# An antibody Fv against a DUF2917 protein from Inhella gelatinilytica

A tryptophan lies among the strands at this site on the DUF2917 domain-containing protein from Inhella gelatinilytica, with acidic side chains and a loop nearby. The binder is an antibody Fv with a heavy chain (HC) and a light chain (LC). All structures and binding changes described here come from computation, and none has been observed experimentally.

Target sequence: MLQPRQVWRHRVQRAEKLSVRSGRLWLTREGSLDAPAEDRVLEAGQALFLREGQDWVVEALRPAVFDLRG

Starting Fv: VH: EVQLVESGGGLVQPGGSLRLSCAASGLTLSDNPMRWVRQAPGKGLEWVSLIFPNGVTLYADSVKGRFIISRHNSKNILYLQMNSLRAEDTAVYFCARRSGGSTSGVWGQGTAVTVSA VL: DIQLTQSPSFLSASVGDRVTITCRASQGIYKYLAWYQQKPGRAPKLLIYAASRLESGVPSRFSGSGSGTVFTLTISSLQPEDFATYYCQQYFRYRWTFGQGTKLEIK

Folding the sequences together gives this model.
């Protein structure tokens, strides 16, 4: 779904789970007064919970396939 | 208080090696993505390398294959092993953590590396 | 890679002046832009992140604005300690890139 150097910005409308099926993703979001910014790497088989109202930037470090589930 | 203190810089001949250290206090390196950034004399800033908590490492194209970022978790020290050094690697090297929300941005004071015959 | 171009490269101003520095990105980066201050022989100091959010401990005379490709840093009333070089930086990509810098000198 994402190729290297492709970037996807995602505004989370409601809580969802991002699961990496293959490849490797870099993910980042800004923090808030009560929470730190996040700067993460997810490998195949790993997942991250995304919460309503968050803005995430997702970049493929290698060709990657992932899904989002509510 | 968060502090980053770099060390290990010096004068080295082309083709030589150096290992830079960044001692961290007030933050845990194994919980934070950490970066090396360099600044050549009279020039701007250039990102060099990044290590994530899970151990994934990334490099600028100009240093890939020559530099190795790593960390020692119990000592809370970040390293940059620089091999096959070239004149264009001459710079002050900073370690840094990104800012955002409750996470303060912090840079060390830098350590100078000079590559000269 | 995302190129950042600052204007002006040099700026001469007096204490009390209002100054504005512009940063232009080669592609859209939303609000993933930071501003740094650097004095000679010192590390860069973060002033602004997320285009407009003031880092803790930074004086309120500093402000940032913009989104997408054009961003500005404003100092509303220049103080003697503000003479430094200023850099913009994008963190929209893991490969950070920085503007070439704007040197602010006292008249």
């Amino acid at each position: 779904m994402l190729q290297p150097r492709q970037v996807w910005r995602h505004r989370v409308q409601r809580a969802e789970k991002l699961s990496v099926r293959s490849g490797r993703l870099w993910l980042t979001r800004e923090g808030s007064l009560d929470a730190p910014a996040e700067d993460r790497v997810l490998e195949a088989g790993q997942a991250l919970f995304l919460r309503e109202g968050q803005d995430w930037v997702v970049e493929a470090l290698r060709p990657a396939v992932f899904d989002l589930r509510g | 208080e968060v502090q980053l203190v770099e060390s290990g810089g010096g004068l080295v001949q082309p083709g030589g090696s150096l290992r830079l250290s960044c001692a961290a206090s007030g933050l845990t390196l194994s919980d934070n993505p950490m970066r090396w950034v360099r600044q050549a004399p009279g020039k701007g800033l250039e990102w060099v390398s990044l290590i994530f908590p899970n151990g994934v490492t990334l490099y600028a194209d100009s240093v890939k294959g020559r530099f190795i970022i790593s960390r020692h978790n119990s000592k809370n020290i970040l390293y940059l092993q620089m091999n096959s050094l070239r004149a264009e690697d001459t710079a002050v090297y900073f370690c840094a953590r990104r800012s955002g929300g409750s996470t303060s941005g912090v840079w060390g004071q830098g350590t100078a590396v000079t590559v000269s015959a | 890679d995302i190129q950042l171009t600052q204007s002006p490269s040099f700026l001469s101003a007096s204490v009390g002046d209002r100054v504005t520095i512009t940063c232009r990105a080669s592609q859209g980066i939303y609000k993933y832009l930071a501003w740094y201050q650097q004095k000679p022989g010192r590390a860069p100091k973060l002033l602004i992140y997320a285009a407009s959010r003031l880092e803790s401990g930074v004086p309120s005379r500093f402000s940032g604005s913009g989104s997408g490709t054009v961003f500005t840093l404003t100092i509303s009333s220049l103080q003697p300690e503000d003479f430094a070089t200023y850099y913009c930086q994008q963190y929209f990509r893991y490969r950070w890139t920085f503007g070439q810098g704007t040197k602010l000198e006292i008249k």

Numbering runs sequentially along each chain, without an antibody scheme, and residues with no HC or LC label belong to the target. At the start, that tryptophan, W26, lies against HC F52 and LC Y94, while CDR-H3 follows the loop beginning at E30. Each round modifies the parent, meaning the best design so far.

## The heavy chain around W26 and D39

In round 1, HC F52W + HC T103D + LC K31R + LC Y91V is predicted to improve binding. HC W52 keeps the phenylalanine's packing on W26, R40 and V41, reaches L61 and hydrogen bonds to D39. An indole offers both a wider ring and an NH donor, which plausibly suits a hydrophobic patch bordered by an aspartate.

HC D103 rests on P36 as the threonine did, and LC R31 grazes E30 where the lysine had no steady contact. LC V91 gives up the tyrosine's hydrogen bond and packing with E30, while LC Y32 gains contact with T28 and R29. No swap can be credited alone, and all four enter the new parent.

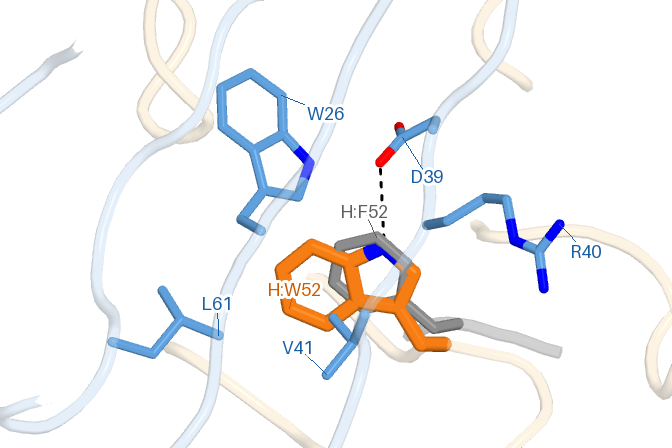
HC F52W beside W26, D39, R40, V41 and L61, with the old side chain in gray, the new one in orange and target residues in blue. Dashes in these pictures mark polar contacts in a single prediction; the description keeps to bonds found in a majority of the models.

Round 2 makes HC P33A, and predicted binding stays about level. Alanine in CDR-H1 sits against D39 just as proline does, so the ring seems dispensable. The parent is unchanged.

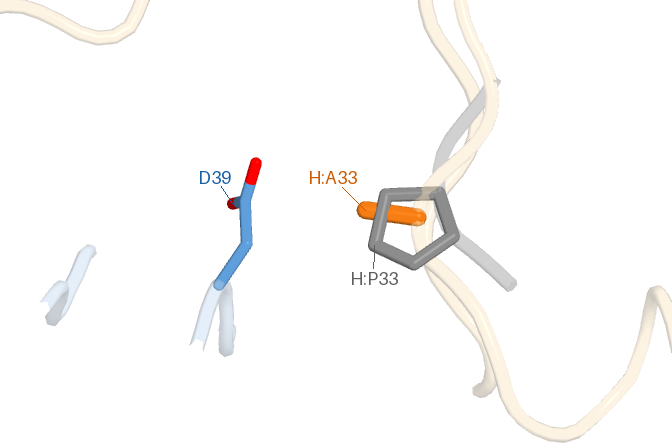
HC P33A next to D39.

With HC R98W, round 3 is predicted to bind much more weakly. In the parent, this CDR-H3 arginine forms a salt bridge with E30, hydrogen bonds to T28 and leans on A37. The variant cannot be placed reliably on the target, probably because a rigid, neutral ring replaces a flexible cation in an acidic area. Arginine stays.

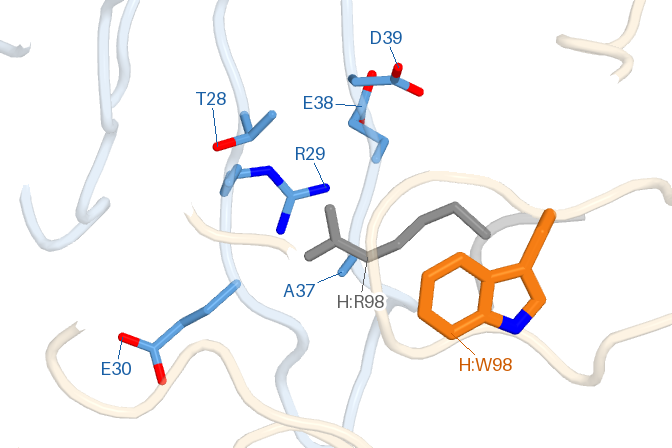
HC R98W among T28, R29, E30, A37, E38 and D39.

Round 4, HC P33A + HC N54T, makes little difference to predicted binding. HC A33 again meets D39. HC N54 in CDR-H2 only brushes V41 and E43, and threonine brushes V41 alone, so little appears to be at stake. Neither swap is kept.

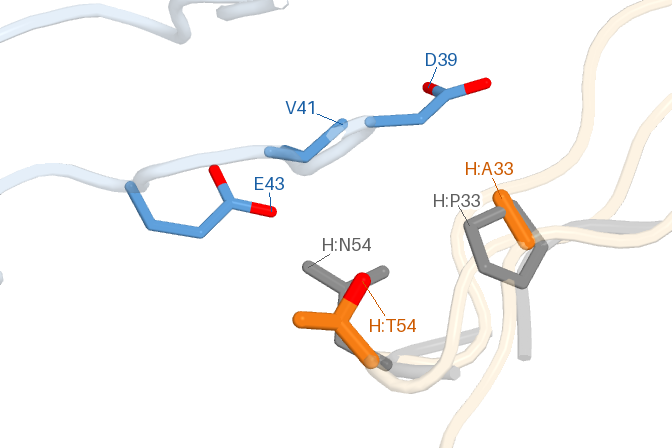
HC P33A + HC N54T with D39, V41 and E43.

HC P33L, in round 5, is predicted to impair binding severely. Proline's contact with D39 has no dependable counterpart, because the model finds no convincing arrangement for the complex. Since alanine is tolerated, the likely explanation is a space too tight for leucine. Proline remains.

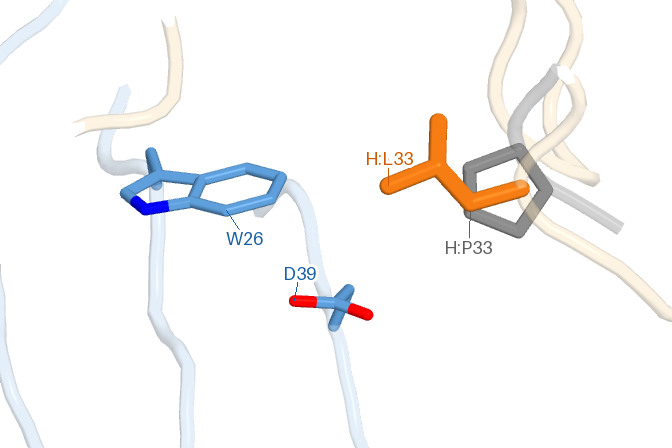
HC P33L near W26 and D39.

## The light chain and CDR-H3 across the strands and loop

Round 6 combines LC Y32Q + LC R53I + LC F92W + LC Y94P and is far less likely to bind, by the model. In the parent, LC Y32 covers T28, R29, E30 and V57 and hydrogen bonds to the D55 backbone, while LC R53 bonds to the G31 backbone. LC F92 lies on V7 and V57, and LC Y94 on W26, E59 and L61. Removing two tyrosine rings and a donor could strip much of this surface, but the variant's position is uncertain and no single cause stands out. The set is dropped.

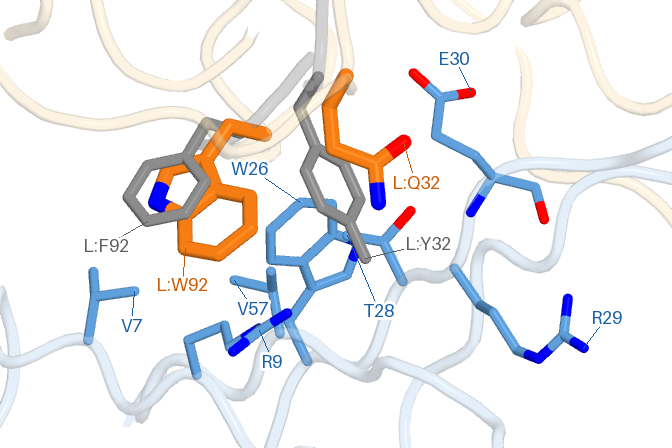
LC Y32Q + LC F92W, laid onto the parent's pose, with V7, R9, W26, T28, R29, E30 and V57.

In round 7, LC Y49S is predicted to diminish binding. This framework tyrosine lies against G31, whereas serine scarcely reaches E30. Glycine leaves the loop backbone exposed, and a flat ring probably covers it better than a short side chain can. Tyrosine is retained.

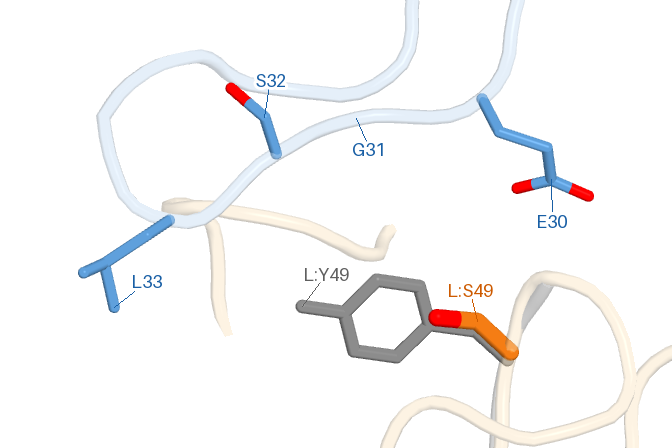
LC Y49S beside E30, G31, S32 and L33.

Predicted binding is greatly impaired in round 8, by HC G100L + LC F92Y. The parent's HC G100 makes a main-chain hydrogen bond with A37, and LC F92 sits on V7 and V57. Leucine might crowd the close backbone approach, or the added hydroxyl might suit the valines poorly. With no trustworthy structure, the two effects cannot be separated, and both swaps are discarded.

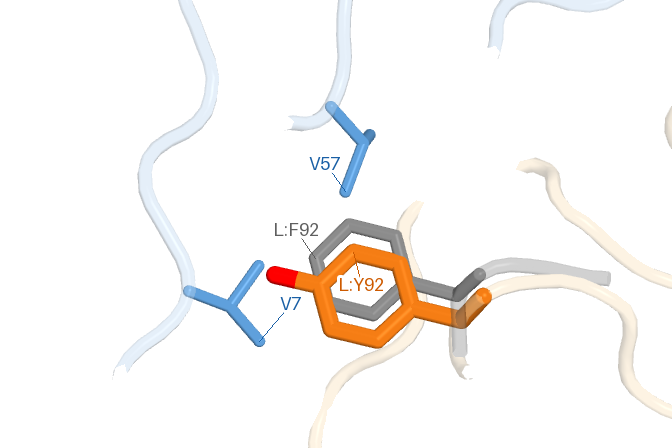
LC F92Y with V7 and V57.

Round 9 brings HC R98Q + HC G100S + HC D103W + LC Y94K, which is predicted to bind far more weakly. The swaps remove the charge paired with E30, add a side chain by A37, put bulk against P36 and take an aromatic ring away from W26. Any of these could contribute, and the model settles on no clear complex. The parent stands.

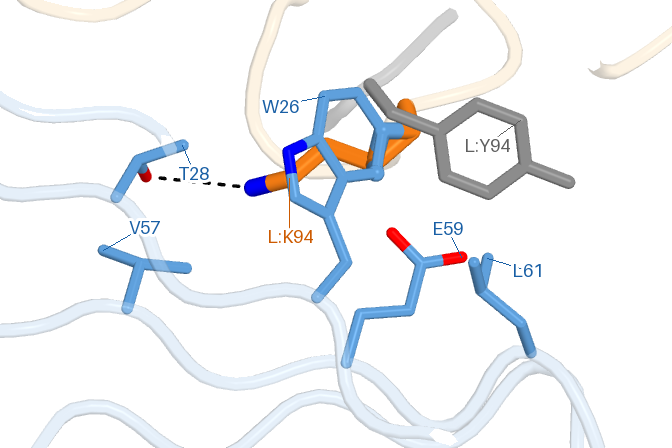
LC Y94K among W26, T28, V57, E59 and L61.

For round 10, HC S99G + LC V91T is predicted to boost binding. Threonine is about the size of valine but adds a hydroxyl, turning a glancing contact with E30 into a hydrogen bond. HC G99 skims A37 as serine did, yet its neighbor HC G100 gains a main-chain bond to G31, perhaps through added flexibility. HC W52 also bonds to the D39 backbone, while LC Y32 loses contact with T28 and R29. Either swap could account for the gain, and both join the parent.

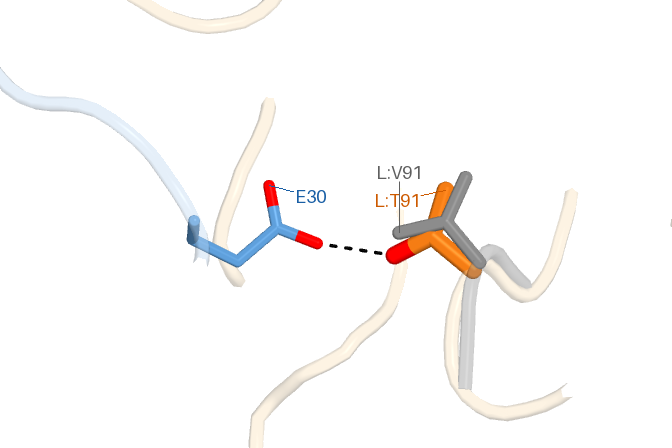
LC V91T next to E30.

## The edge by V7, R9 and E59

LC R93A leaves round 11 much less likely to bind, by the model. This CDR-L3 arginine packs along V7 and E59 and forms a salt bridge with E59. Alanine has neither the reach nor the charge, and the variant has no reliable placement. Both properties may matter, and the arginine is kept.

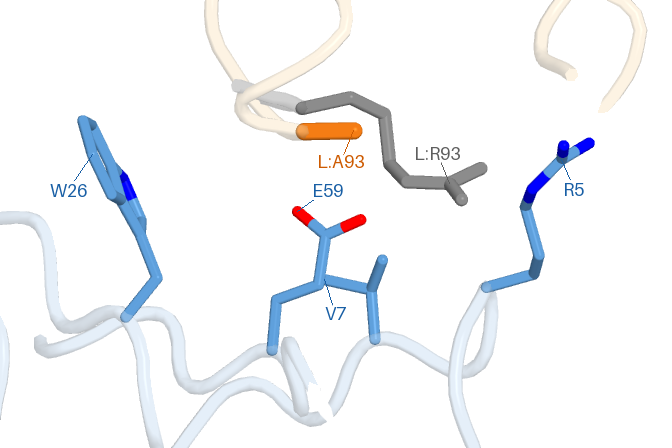
LC R93A with R5, V7, W26 and E59.

Round 12 tries LC Y30F, with essentially no change in predicted binding. Either ring in CDR-L1 packs against R9, suggesting that the hydroxyl adds little. The parent keeps its tyrosine.

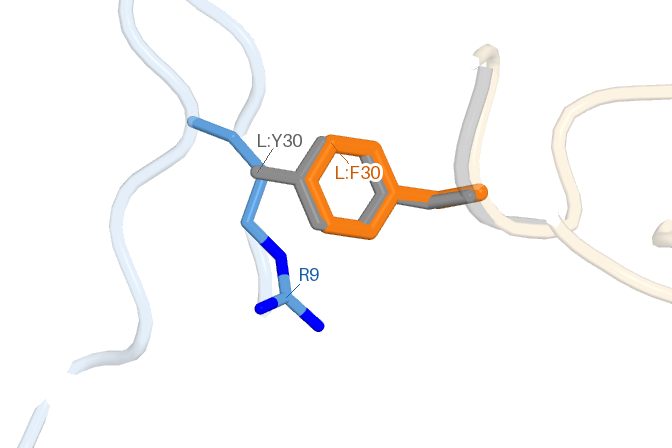
LC Y30F against R9.

In round 13, LC Y32I + LC Y49A + LC R53F + LC T91N is predicted to diminish binding sharply. The parent has LC Y32 on E30 and V57, LC Y49 on G31 and S32, LC R53 bonded to the G31 backbone and LC T91 bonded to E30. The variant's structure is too uncertain to interpret. Losing the ring at LC 49 fits round 7, but the other swaps may add to the cost. None carries forward.

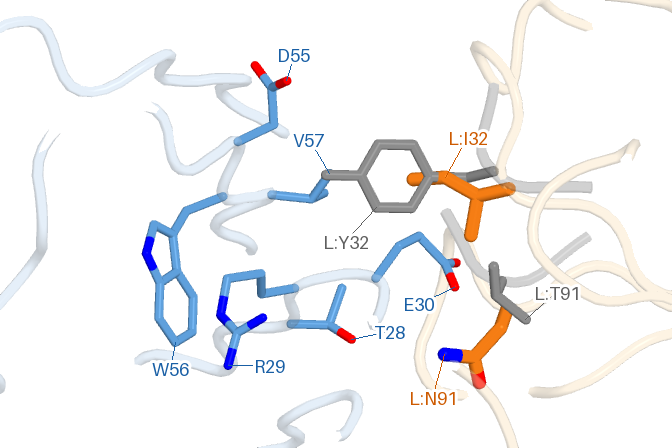
LC Y32I + LC T91N with T28, R29, E30, D55, W56 and V57.

Round 14, LC Y30R, is predicted to bind more weakly. Arginine still packs on R9 and gains a salt bridge with D55, but it places two positive charges close together. Given that phenylalanine is tolerated, repulsion or loss of the ring probably outweighs the new pairing. The swap is set aside.

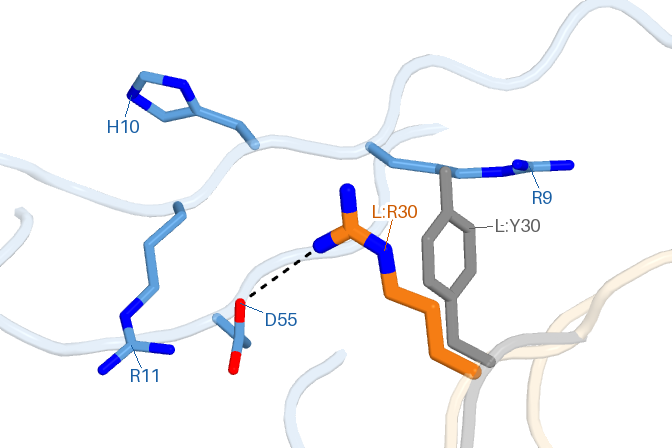
LC Y30R near R9, H10, R11 and D55.

## The heavy chain at P36 and L61

HC S102G + HC D103Y, in round 15, is predicted to impair binding heavily. HC S102 makes main-chain hydrogen bonds with S32 and A35 and packs on D34 and A35, while HC D103 rests on P36. Glycine could loosen that backbone pairing, or tyrosine could be too large, but the model gives no firm structure to tell which. The parent is retained.

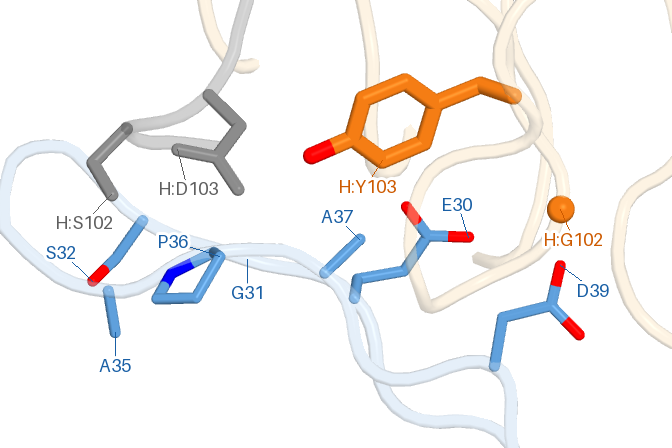
HC S102G + HC D103Y, laid onto the parent's pose, with E30, G31, S32, A35, P36, A37 and D39.

Round 16 makes HC L58R and is predicted to bind more tightly. Like leucine, this CDR-H2 arginine packs on L61, and it adds a hydrogen bond to that residue's backbone. Elsewhere, HC N54 bonds to E43 and HC R98 pairs with D39, though HC W52 loses its bond to the D39 backbone. These gains apparently outweigh the nearby positive charge of R24, and the swap is adopted.

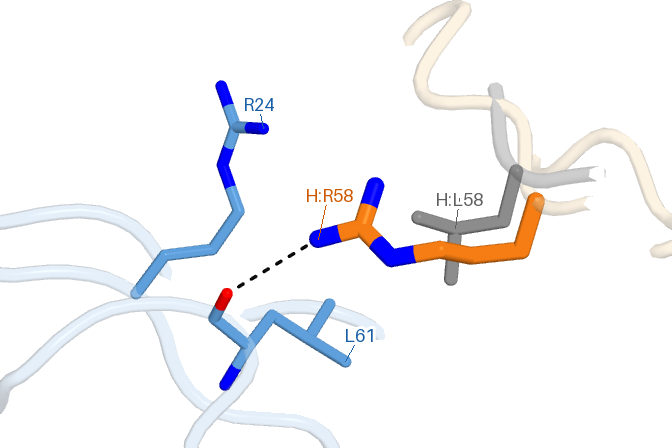
HC L58R with R24 and L61.

## The assembled interface

The round 16 design is the best overall, carrying HC F52W + HC L58R + HC S99G + HC T103D + LC K31R + LC Y91T. It is predicted to bind far more tightly than the starting Fv, with moderate confidence in the modelled interface.

Final Fv: VH: EVQLVESGGGLVQPGGSLRLSCAASGLTLSDNPMRWVRQAPGKGLEWVSLIWPNGVTRYADSVKGRFIISRHNSKNILYLQMNSLRAEDTAVYFCARRGGGSDSGVWGQGTAVTVSA VL: DIQLTQSPSFLSASVGDRVTITCRASQGIYRYLAWYQQKPGRAPKLLIYAASRLESGVPSRFSGSGSGTVFTLTISSLQPEDFATYYCQQTFRYRWTFGQGTKLEIK

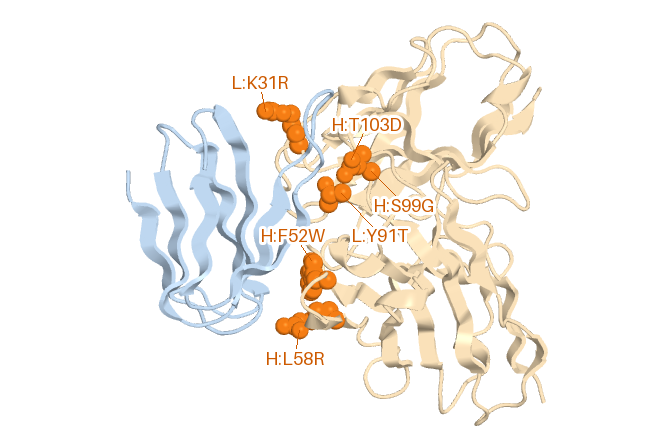
The whole final complex, with the target in pale blue, the binder in pale orange and side chains that differ from the start as orange spheres.

## What this target wants

The predictions most clearly favor arginines at HC 98, facing E30 and D39, and at LC 93, facing E59. They also favor arginine at HC 58, where it both packs on L61 and bonds to its backbone. Aromatic rings suit LC 49 over G31 and LC 30 against R9, and HC 33 calls for something compact, such as proline or alanine.

Support is less direct for features changed only in combination. These include tryptophan at HC 52 over W26, threonine at LC 91 beside E30, and the rings at LC 32, 92 and 94. The same caution applies to the small CDR-H3 residues at HC 99, 100 and 102 that follow the target's loop.

The predictions argue against bulk at HC 33, replacing the arginines at HC 98 or LC 93, shrinking LC Y49, and putting arginine at LC 30 beside R9.